A lysine on one strand of the target holds out its positive charge beside a short polar loop, and in the starting model an antibody Fv settles over it. The target is a DUF1653 domain-containing protein from Cetobacterium, and the sequence used may be just one domain of it.

Target sequence: MNKNLWKNNKNSKLYEVLNYNILNCTNEQDGQIMYLYRVFSEEVLDSEGNEKLFVRSEDEFKTKFTKYSL

Starting Fv: VH: QVQLQQSGAELVKPGASVKLSCKASGYTFTDYFMHWVKQRPGQGLEWIGEIAPKEGVTNYNQIFEGKATLTVDKSSTTAYLQLSSLTSEDSAVYYCARIDNPILTIAYWGQGTSVTVSS VL: DIVMTQSPSSLTVTAGEKVTMTCKSSQSLLISRLKENFLTWYQQIPGQPPKLLIYWASKRYSGVPDRFTGSGSGTDFTLTISSVQAEDLAVYYCQNTRYPPYTFGVGTKLELK

Predicted starting complex, target first:
Amino acid sequence: MNKNLWKNNKNSKLYEVLNYNILNCTNEQDGQIMYLYRVFSEEVLDSEGNEKLFVRSEDEFKTKFTKYSL
Amino acid sequence: QVQLQQSGAELVKPGASVKLSCKASGYTFTDYFMHWVKQRPGQGLEWIGEIAPKEGVTNYNQIFEGKATLTVDKSSTTAYLQLSSLTSEDSAVYYCARIDNPILTIAYWGQGTSVTVSS
Amino acid sequence: DIVMTQSPSSLTVTAGEKVTMTCKSSQSLLISRLKENFLTWYQQIPGQPPKLLIYWASKRYSGVPDRFTGSGSGTDFTLTISSVQAEDLAVYYCQNTRYPPYTFGVGTKLELK
């Protein structure tokens, strides 16, 4: 069972958090915890054929996603 | 123990609206999507939609857009299904249902609420 | 939308016989990273809510007897009851549980002679 699975509240797709501890180093957000994640339920690629990755603040992520891991 | 307690049967007139409730207990309400399912007499199951109680965001089966509205009240751990502009086609049993998180599948069903639309 | 097609619409069998019913989805229900098919089977006894039987195409839910077996992959799925008993009289529904809309098949009604 994947421990890092979340369901997006809006689109109902499964996402996997790859890293819970990314630090935002942009000036006014310096030190903000960001989650690195990808679509888990299907393969989503960018224009170069690489898996598409997303970043969102911890607080916003926990609001917009429902945890499904163990 | 997970419980979904639905409101009582409704007898309503065409053109009216009705709001059905599903009181949840035995778990953390905001950790699980709530689903609603329609079943007309002697017929199969139709998925109406789901709501994420944490955010209140909904996903509807498109055939129920404009007919059904899903809401929640987190303080009372209650989910609601509102049906508008009722017709005889809306006469059915309506179930609320919750997933089992490890399996990502509906495992808990309310007892159903019967709605009868009659002139 | 994913269309779920169940067959046959009804079955009449003798108690103790093996029963097989099918469910086809218009799109694959496989989630490759999990290696699981998000196809669910429910049993509904008249007058009762549906009851979860099989999840992820082949996994029996807690309390479901061993005579119930789910199989299949991708778009083609089967529910088998190895030795039908009187309490198995019900309608059996399959459901797409991969993506919304989470559509159901129309059901297969099981009757005993």

Every structure here is a prediction, and every statement about binding is inferred from those structures, with nothing measured. Binder residues carry H: for the heavy chain or L: for the light chain, and target residues have no prefix. Numbering runs sequentially along each chain. Each variant is compared with the template, the best design up to that point.

With proline in place of L:Tyr99, in CDR-L3, is the variant expected to keep, gain or lose binding? It is likely to gain binding, and it becomes the template. The tyrosine donates a hydrogen bond to Glu42, whereas the proline only grazes Ser12, Lys13 and Ser41. H:Leu104 also loses its contact with Leu14. These changes do not explain a gain. One possibility is that proline, which restricts the backbone, joins the neighbouring L:Pro100 in holding the loop in a suitable shape.

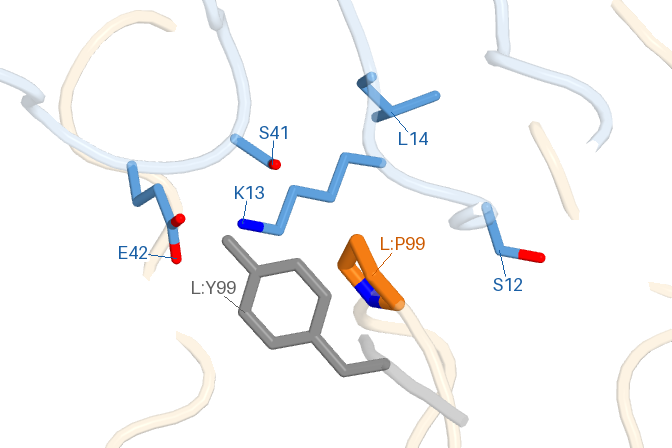
Proline in place of L:Tyr99 near Ser12, Lys13, Leu14, Ser41 and Glu42, with the old side chain gray, the new one orange and the target's residues blue. The close-ups each come from a single predicted structure, whose polar contacts are dashed; only those that persist from model to model count as bonds in the text.

Is leucine in place of the new L:Pro99 likely to hurt the interaction? Yes, the prediction is that it hurts, so proline stays. The light touch on Ser12, Lys13 and Ser41 gives way to no lasting contact at all, and L:Trp56 comes away from Met1. Since both tyrosine and leucine fare worse, this position may value a compact, rigid ring more than a long reach.

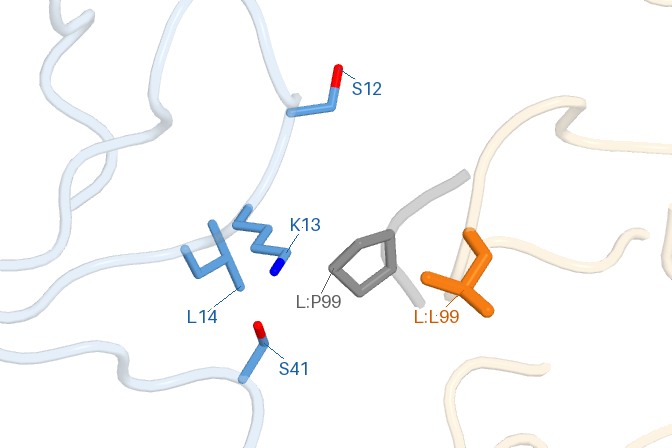
Leucine in place of L:Pro99, shown with Ser12, Lys13, Leu14 and Ser41.

Would isoleucine in place of H:Leu104, in CDR-H3, make a stronger or a weaker binder? Neither: predicted binding is comparable, and the template keeps its leucine. Both isomers rest against Tyr68, which seems to accept either branching pattern. Elsewhere, L:Arg98 picks up a hydrogen bond to the backbone of Ser41, with no evident benefit overall.

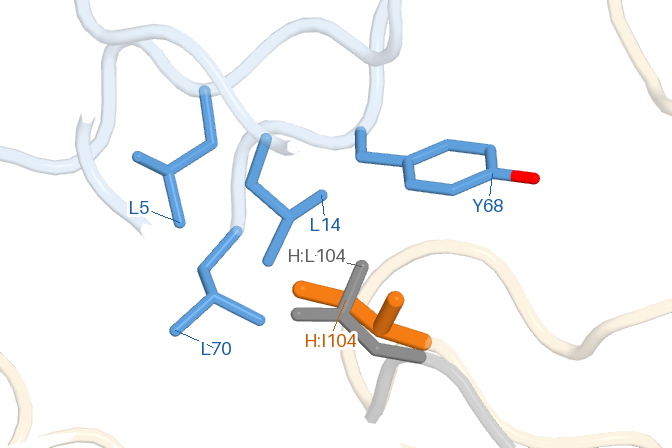
Isoleucine in place of H:Leu104, shown with Leu5, Leu14, Tyr68 and Leu70.

Is leucine in place of H:Asn101, also in CDR-H3, likely to be harmful? No, it is predicted to be beneficial, and it enters the template. The asparagine forms a hydrogen bond with the backbone of Lys67 and leans on Tyr68. Leucine gives up that bond but lies along Tyr68, Ser69 and Leu70, at the target's C-terminal end. Covering an aromatic ring and another leucine with a nonpolar side chain is plausibly worth more than a hydrogen bond that water could also supply.

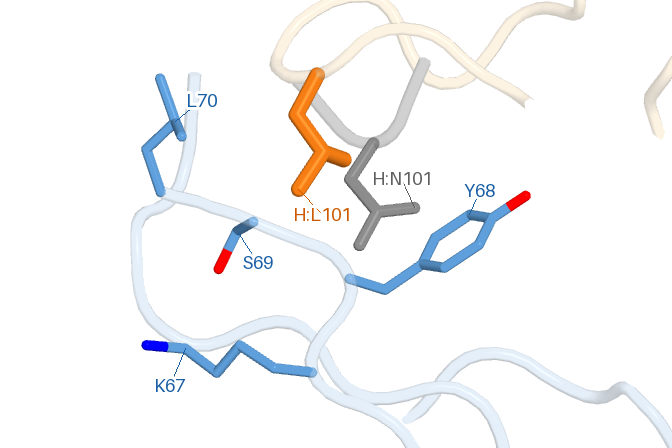
Leucine in place of H:Asn101, shown with Lys67, Tyr68, Ser69 and Leu70.

True or false: valine in place of H:Phe33, in CDR-H1, would favor binding? False; it is predicted to disfavor binding strongly, and the phenylalanine is kept. The ring spans Lys7, Asn9 and Thr66, while valine reaches only Thr66. H:Leu101 also slips off Ser69. Even polar residues offer carbon surface to pack against, such as the long stem of a lysine, and the smaller side chain probably leaves that surface uncovered.

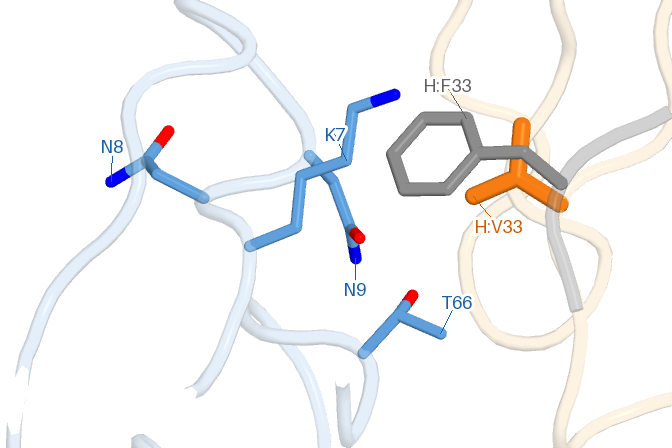
Valine in place of H:Phe33, shown with Lys7, Asn8, Asn9 and Thr66.

Should we expect valine in place of H:Ile99, at the start of CDR-H3, to keep, gain or lose binding? A gain is expected, and this variant becomes the template. Both side chains sit against Tyr68. Meanwhile H:Lys54 loses its packing against Thr63, and H:Asn59 its hydrogen bond to the backbone of Asn9, so the contacts offer no clear reason for the improvement. Valine is isoleucine shortened by one carbon and may simply fit the space more easily.

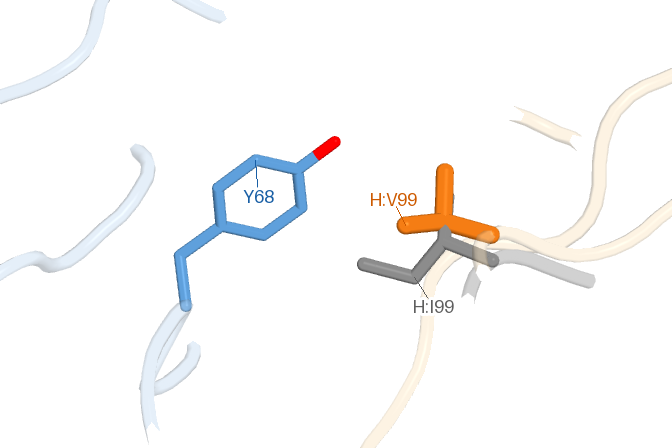
Valine in place of H:Ile99, shown with Tyr68.

Would glutamate in place of L:Pro100, in CDR-L3, hurt the interaction? Yes, it is predicted to hurt, and the template is unchanged. Glutamate still lies against Ser12, as the proline does, but its charge finds no salt bridge. Elsewhere, H:Asn59 regains its bond to the backbone of Asn9 and L:Pro99 meets Leu14, while H:Lys54 loses a hydrogen bond to the backbone of Phe65. The cost may come from loosening the loop or from bringing an unpaired charge to the interface.

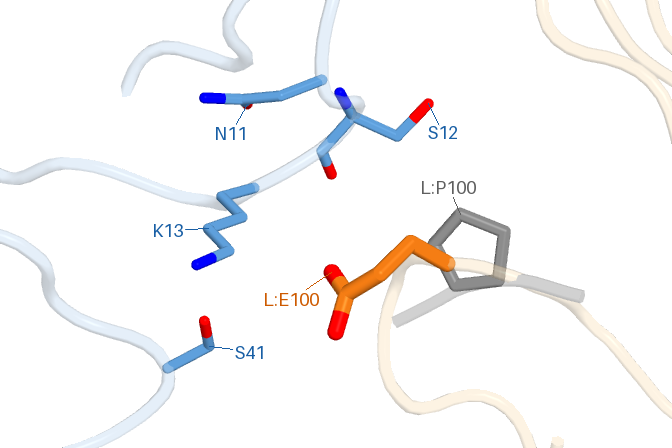
Glutamate in place of L:Pro100, shown with Asn11, Ser12, Lys13 and Ser41.

With methionine in place of L:Ile31, in CDR-L1, would you call the result stronger or weaker? The models put it about level, so isoleucine remains. Isoleucine covers Phe40 and Ser41, and the longer methionine keeps these and extends to Leu14. The extra reach may be offset by the cost of ordering a more flexible side chain.

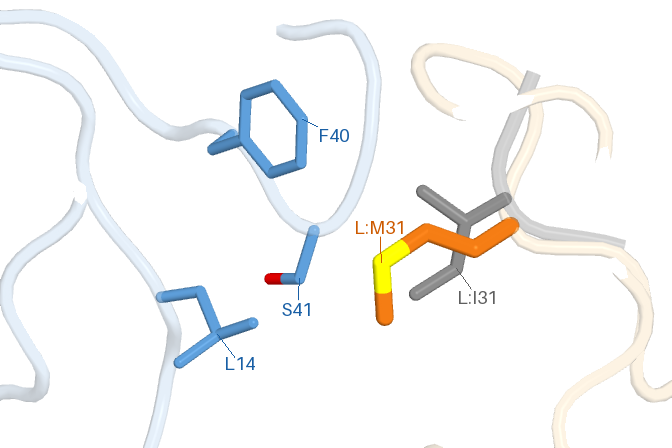
Methionine in place of L:Ile31, shown with Leu14, Phe40 and Ser41.

Is threonine in place of H:Val57, in CDR-H2, likely to do harm? No, it is predicted to be neutral, and it is not carried forward. The two side chains have nearly the same shape, and each nestles against Asn9 and Lys10. This polar loop appears to tolerate a hydroxyl where valine has a methyl, without rewarding it.

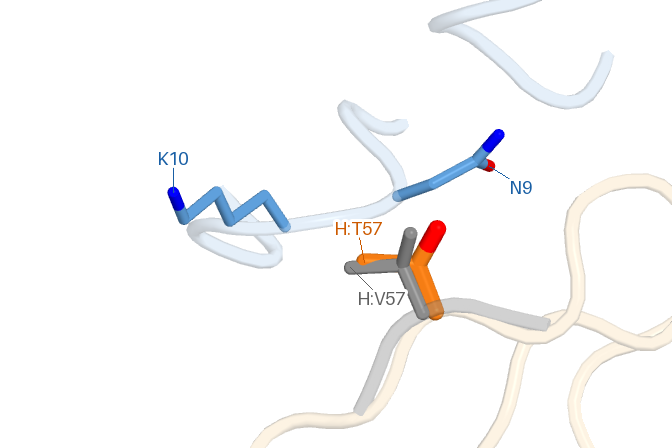
Threonine in place of H:Val57, shown with Asn9 and Lys10.

True or false: relative to the template, aspartate in place of H:Glu55, in CDR-H2, would favor binding? False; the prediction is weaker binding, so glutamate stays. Glutamate accepts a hydrogen bond from Asn9 and also lies along Lys64, a helix residue, forming a salt bridge with it. Aspartate keeps the bond to Asn9 and presses against that residue, but no longer engages Lys64. The charge is the same, so the likely trouble is a side chain one carbon too short.

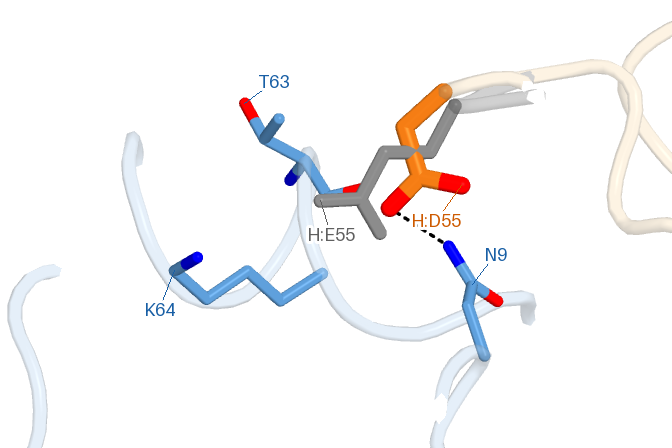
Aspartate in place of H:Glu55, shown with Asn9, Thr63 and Lys64.

Is a variant with asparagine in place of L:Lys59, in CDR-L2, expected to keep, gain or lose binding? It is likely to keep it, and the template stays as it is. Neither residue makes lasting contact with the target, which probably explains why removing this positive charge matters so little.

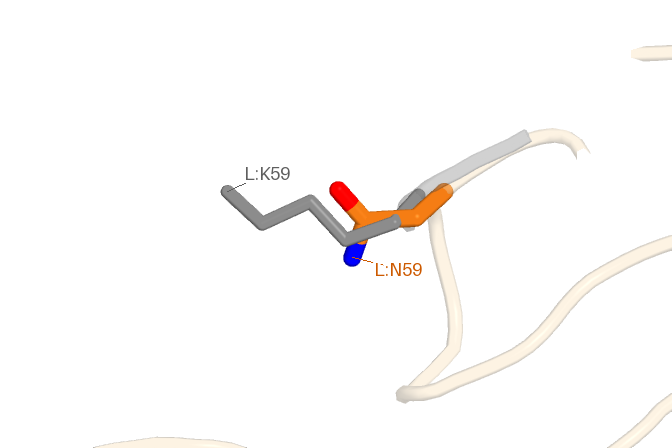
Asparagine in place of L:Lys59, with no target residue near enough to be drawn.

Is threonine in place of H:Glu50, in CDR-H2, likely to hurt the interaction? Yes, it is predicted to hurt badly, and it is set aside. The glutamate forms a salt bridge with Lys7, the strand lysine under the Fv, and a hydrogen bond with Ser12. With threonine, the complex cannot be modelled with confidence, so no new contacts can be described. Threonine is both shorter and uncharged, and this variant alone cannot tell us which difference matters.

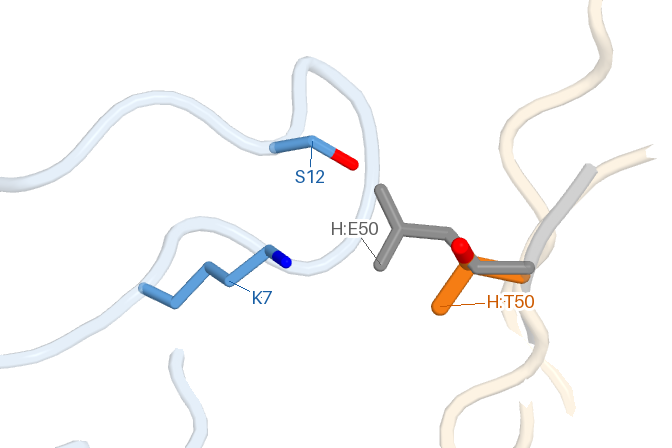
Threonine in place of H:Glu50, with the variant laid onto the template's pose beside Lys7 and Ser12.

Would tryptophan in place of H:Leu101, in CDR-H3, give a stronger or a weaker binder? A much weaker one is predicted, so leucine is retained. Both residues lie against Tyr68 and Leu70, and the differences appear farther away. H:Lys54 loses its bond to the backbone of Phe65, and L:Arg33 its bond to the backbone of Val39. In exchange, H:Lys54 touches Thr63 and H:Asn59 bonds to the backbone of Asn9. The bulky ring may nudge the whole Fv out of its preferred seat, which suggests a size limit at this nonpolar patch.

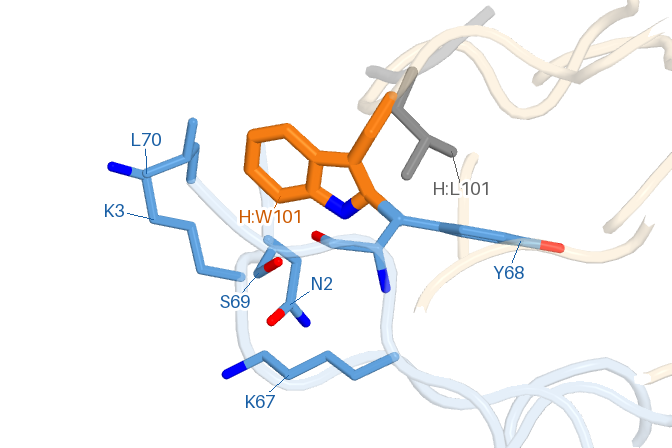
Tryptophan in place of H:Leu101, shown with Asn2, Lys3, Lys67, Tyr68, Ser69 and Leu70.

Is glutamine in place of H:Glu50 likely to be harmful? Yes, it is predicted to be very harmful, and glutamate stays. As with threonine, no dependable model of the complex emerges. Glutamine has about the same length as glutamate and could still offer Ser12 a hydrogen bond, but it cannot form a salt bridge with Lys7. Together, the two substitutions point to the negative charge as what this position needs.

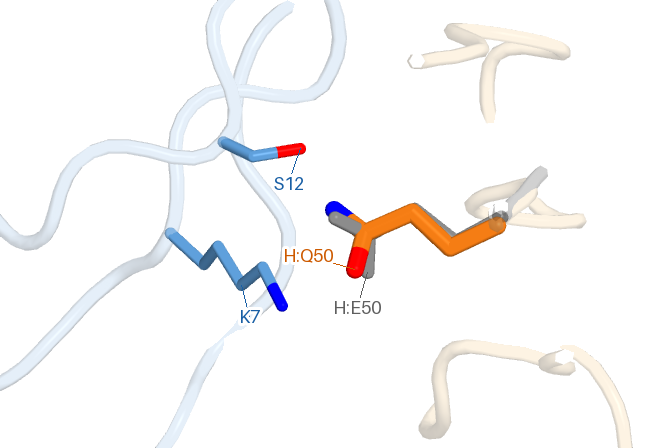
Glutamine in place of H:Glu50, with the variant laid onto the template's pose beside Lys7 and Ser12.

True or false: alanine in place of L:Pro100 would favor binding? False; predicted binding falls sharply, and the proline is kept. Proline rests on Ser12, whereas alanine has no consistent contact with the target. Both alanine and glutamate free the backbone, but glutamate still reaches Ser12 and fares less badly. Proline therefore probably contributes both loop shape and packing.

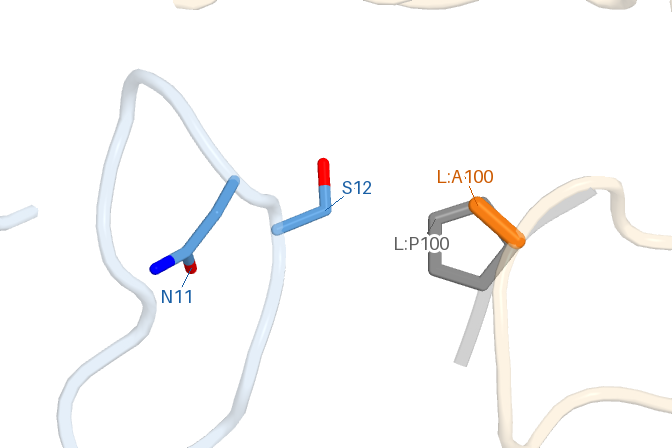
Alanine in place of L:Pro100, shown with Asn11 and Ser12.

The best design overall carries proline in place of L:Tyr99, leucine in place of H:Asn101 and valine in place of H:Ile99. It is predicted to bind far better than the starting Fv, although confidence in its modelled interface is only moderate.

Final Fv: VH: QVQLQQSGAELVKPGASVKLSCKASGYTFTDYFMHWVKQRPGQGLEWIGEIAPKEGVTNYNQIFEGKATLTVDKSSTTAYLQLSSLTSEDSAVYYCARVDLPILTIAYWGQGTSVTVSS VL: DIVMTQSPSSLTVTAGEKVTMTCKSSQSLLISRLKENFLTWYQQIPGQPPKLLIYWASKRYSGVPDRFTGSGSGTDFTLTISSVQAEDLAVYYCQNTRPPPYTFGVGTKLELK

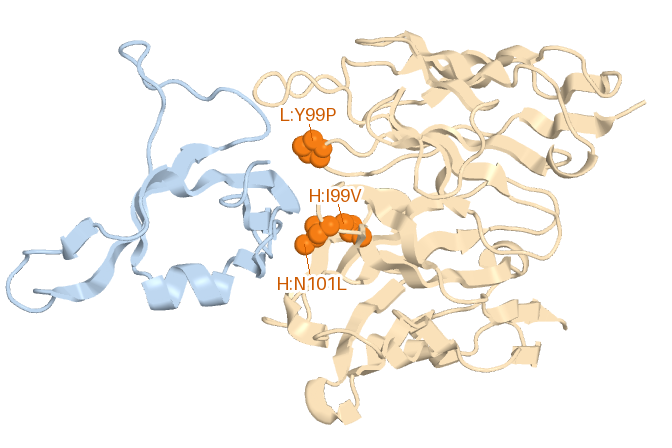
The whole final complex, with the target pale blue, the binder pale orange and the side chains that differ from the start as orange spheres.

For this target, the predictions favor a binder that meets its lysines with acids of sufficient reach: H:Glu50 for Lys7 above all, and H:Glu55 for Lys64. They favor a broad ring, H:Phe33, across Lys7, Asn9 and Thr66. Around Tyr68 and Leu70, they prefer modest aliphatic side chains, namely H:Val99, H:Leu101 and either leucine or isoleucine at H:104. In CDR-L3 they prefer the adjacent L:Pro99 and L:Pro100, against Ser41 and Ser12. L:Arg33 pairing with Glu51 and L:Tyr102 bonding to Lys7 also belong to the modelled interface, but their importance is untested.

There appears to be some latitude at L:31, H:57 and L:59. The changes to avoid, on these predictions, are neutralizing H:Glu50, shortening H:Glu55, shrinking H:Phe33, putting a side chain as bulky as tryptophan at H:101, and giving up either CDR-L3 proline.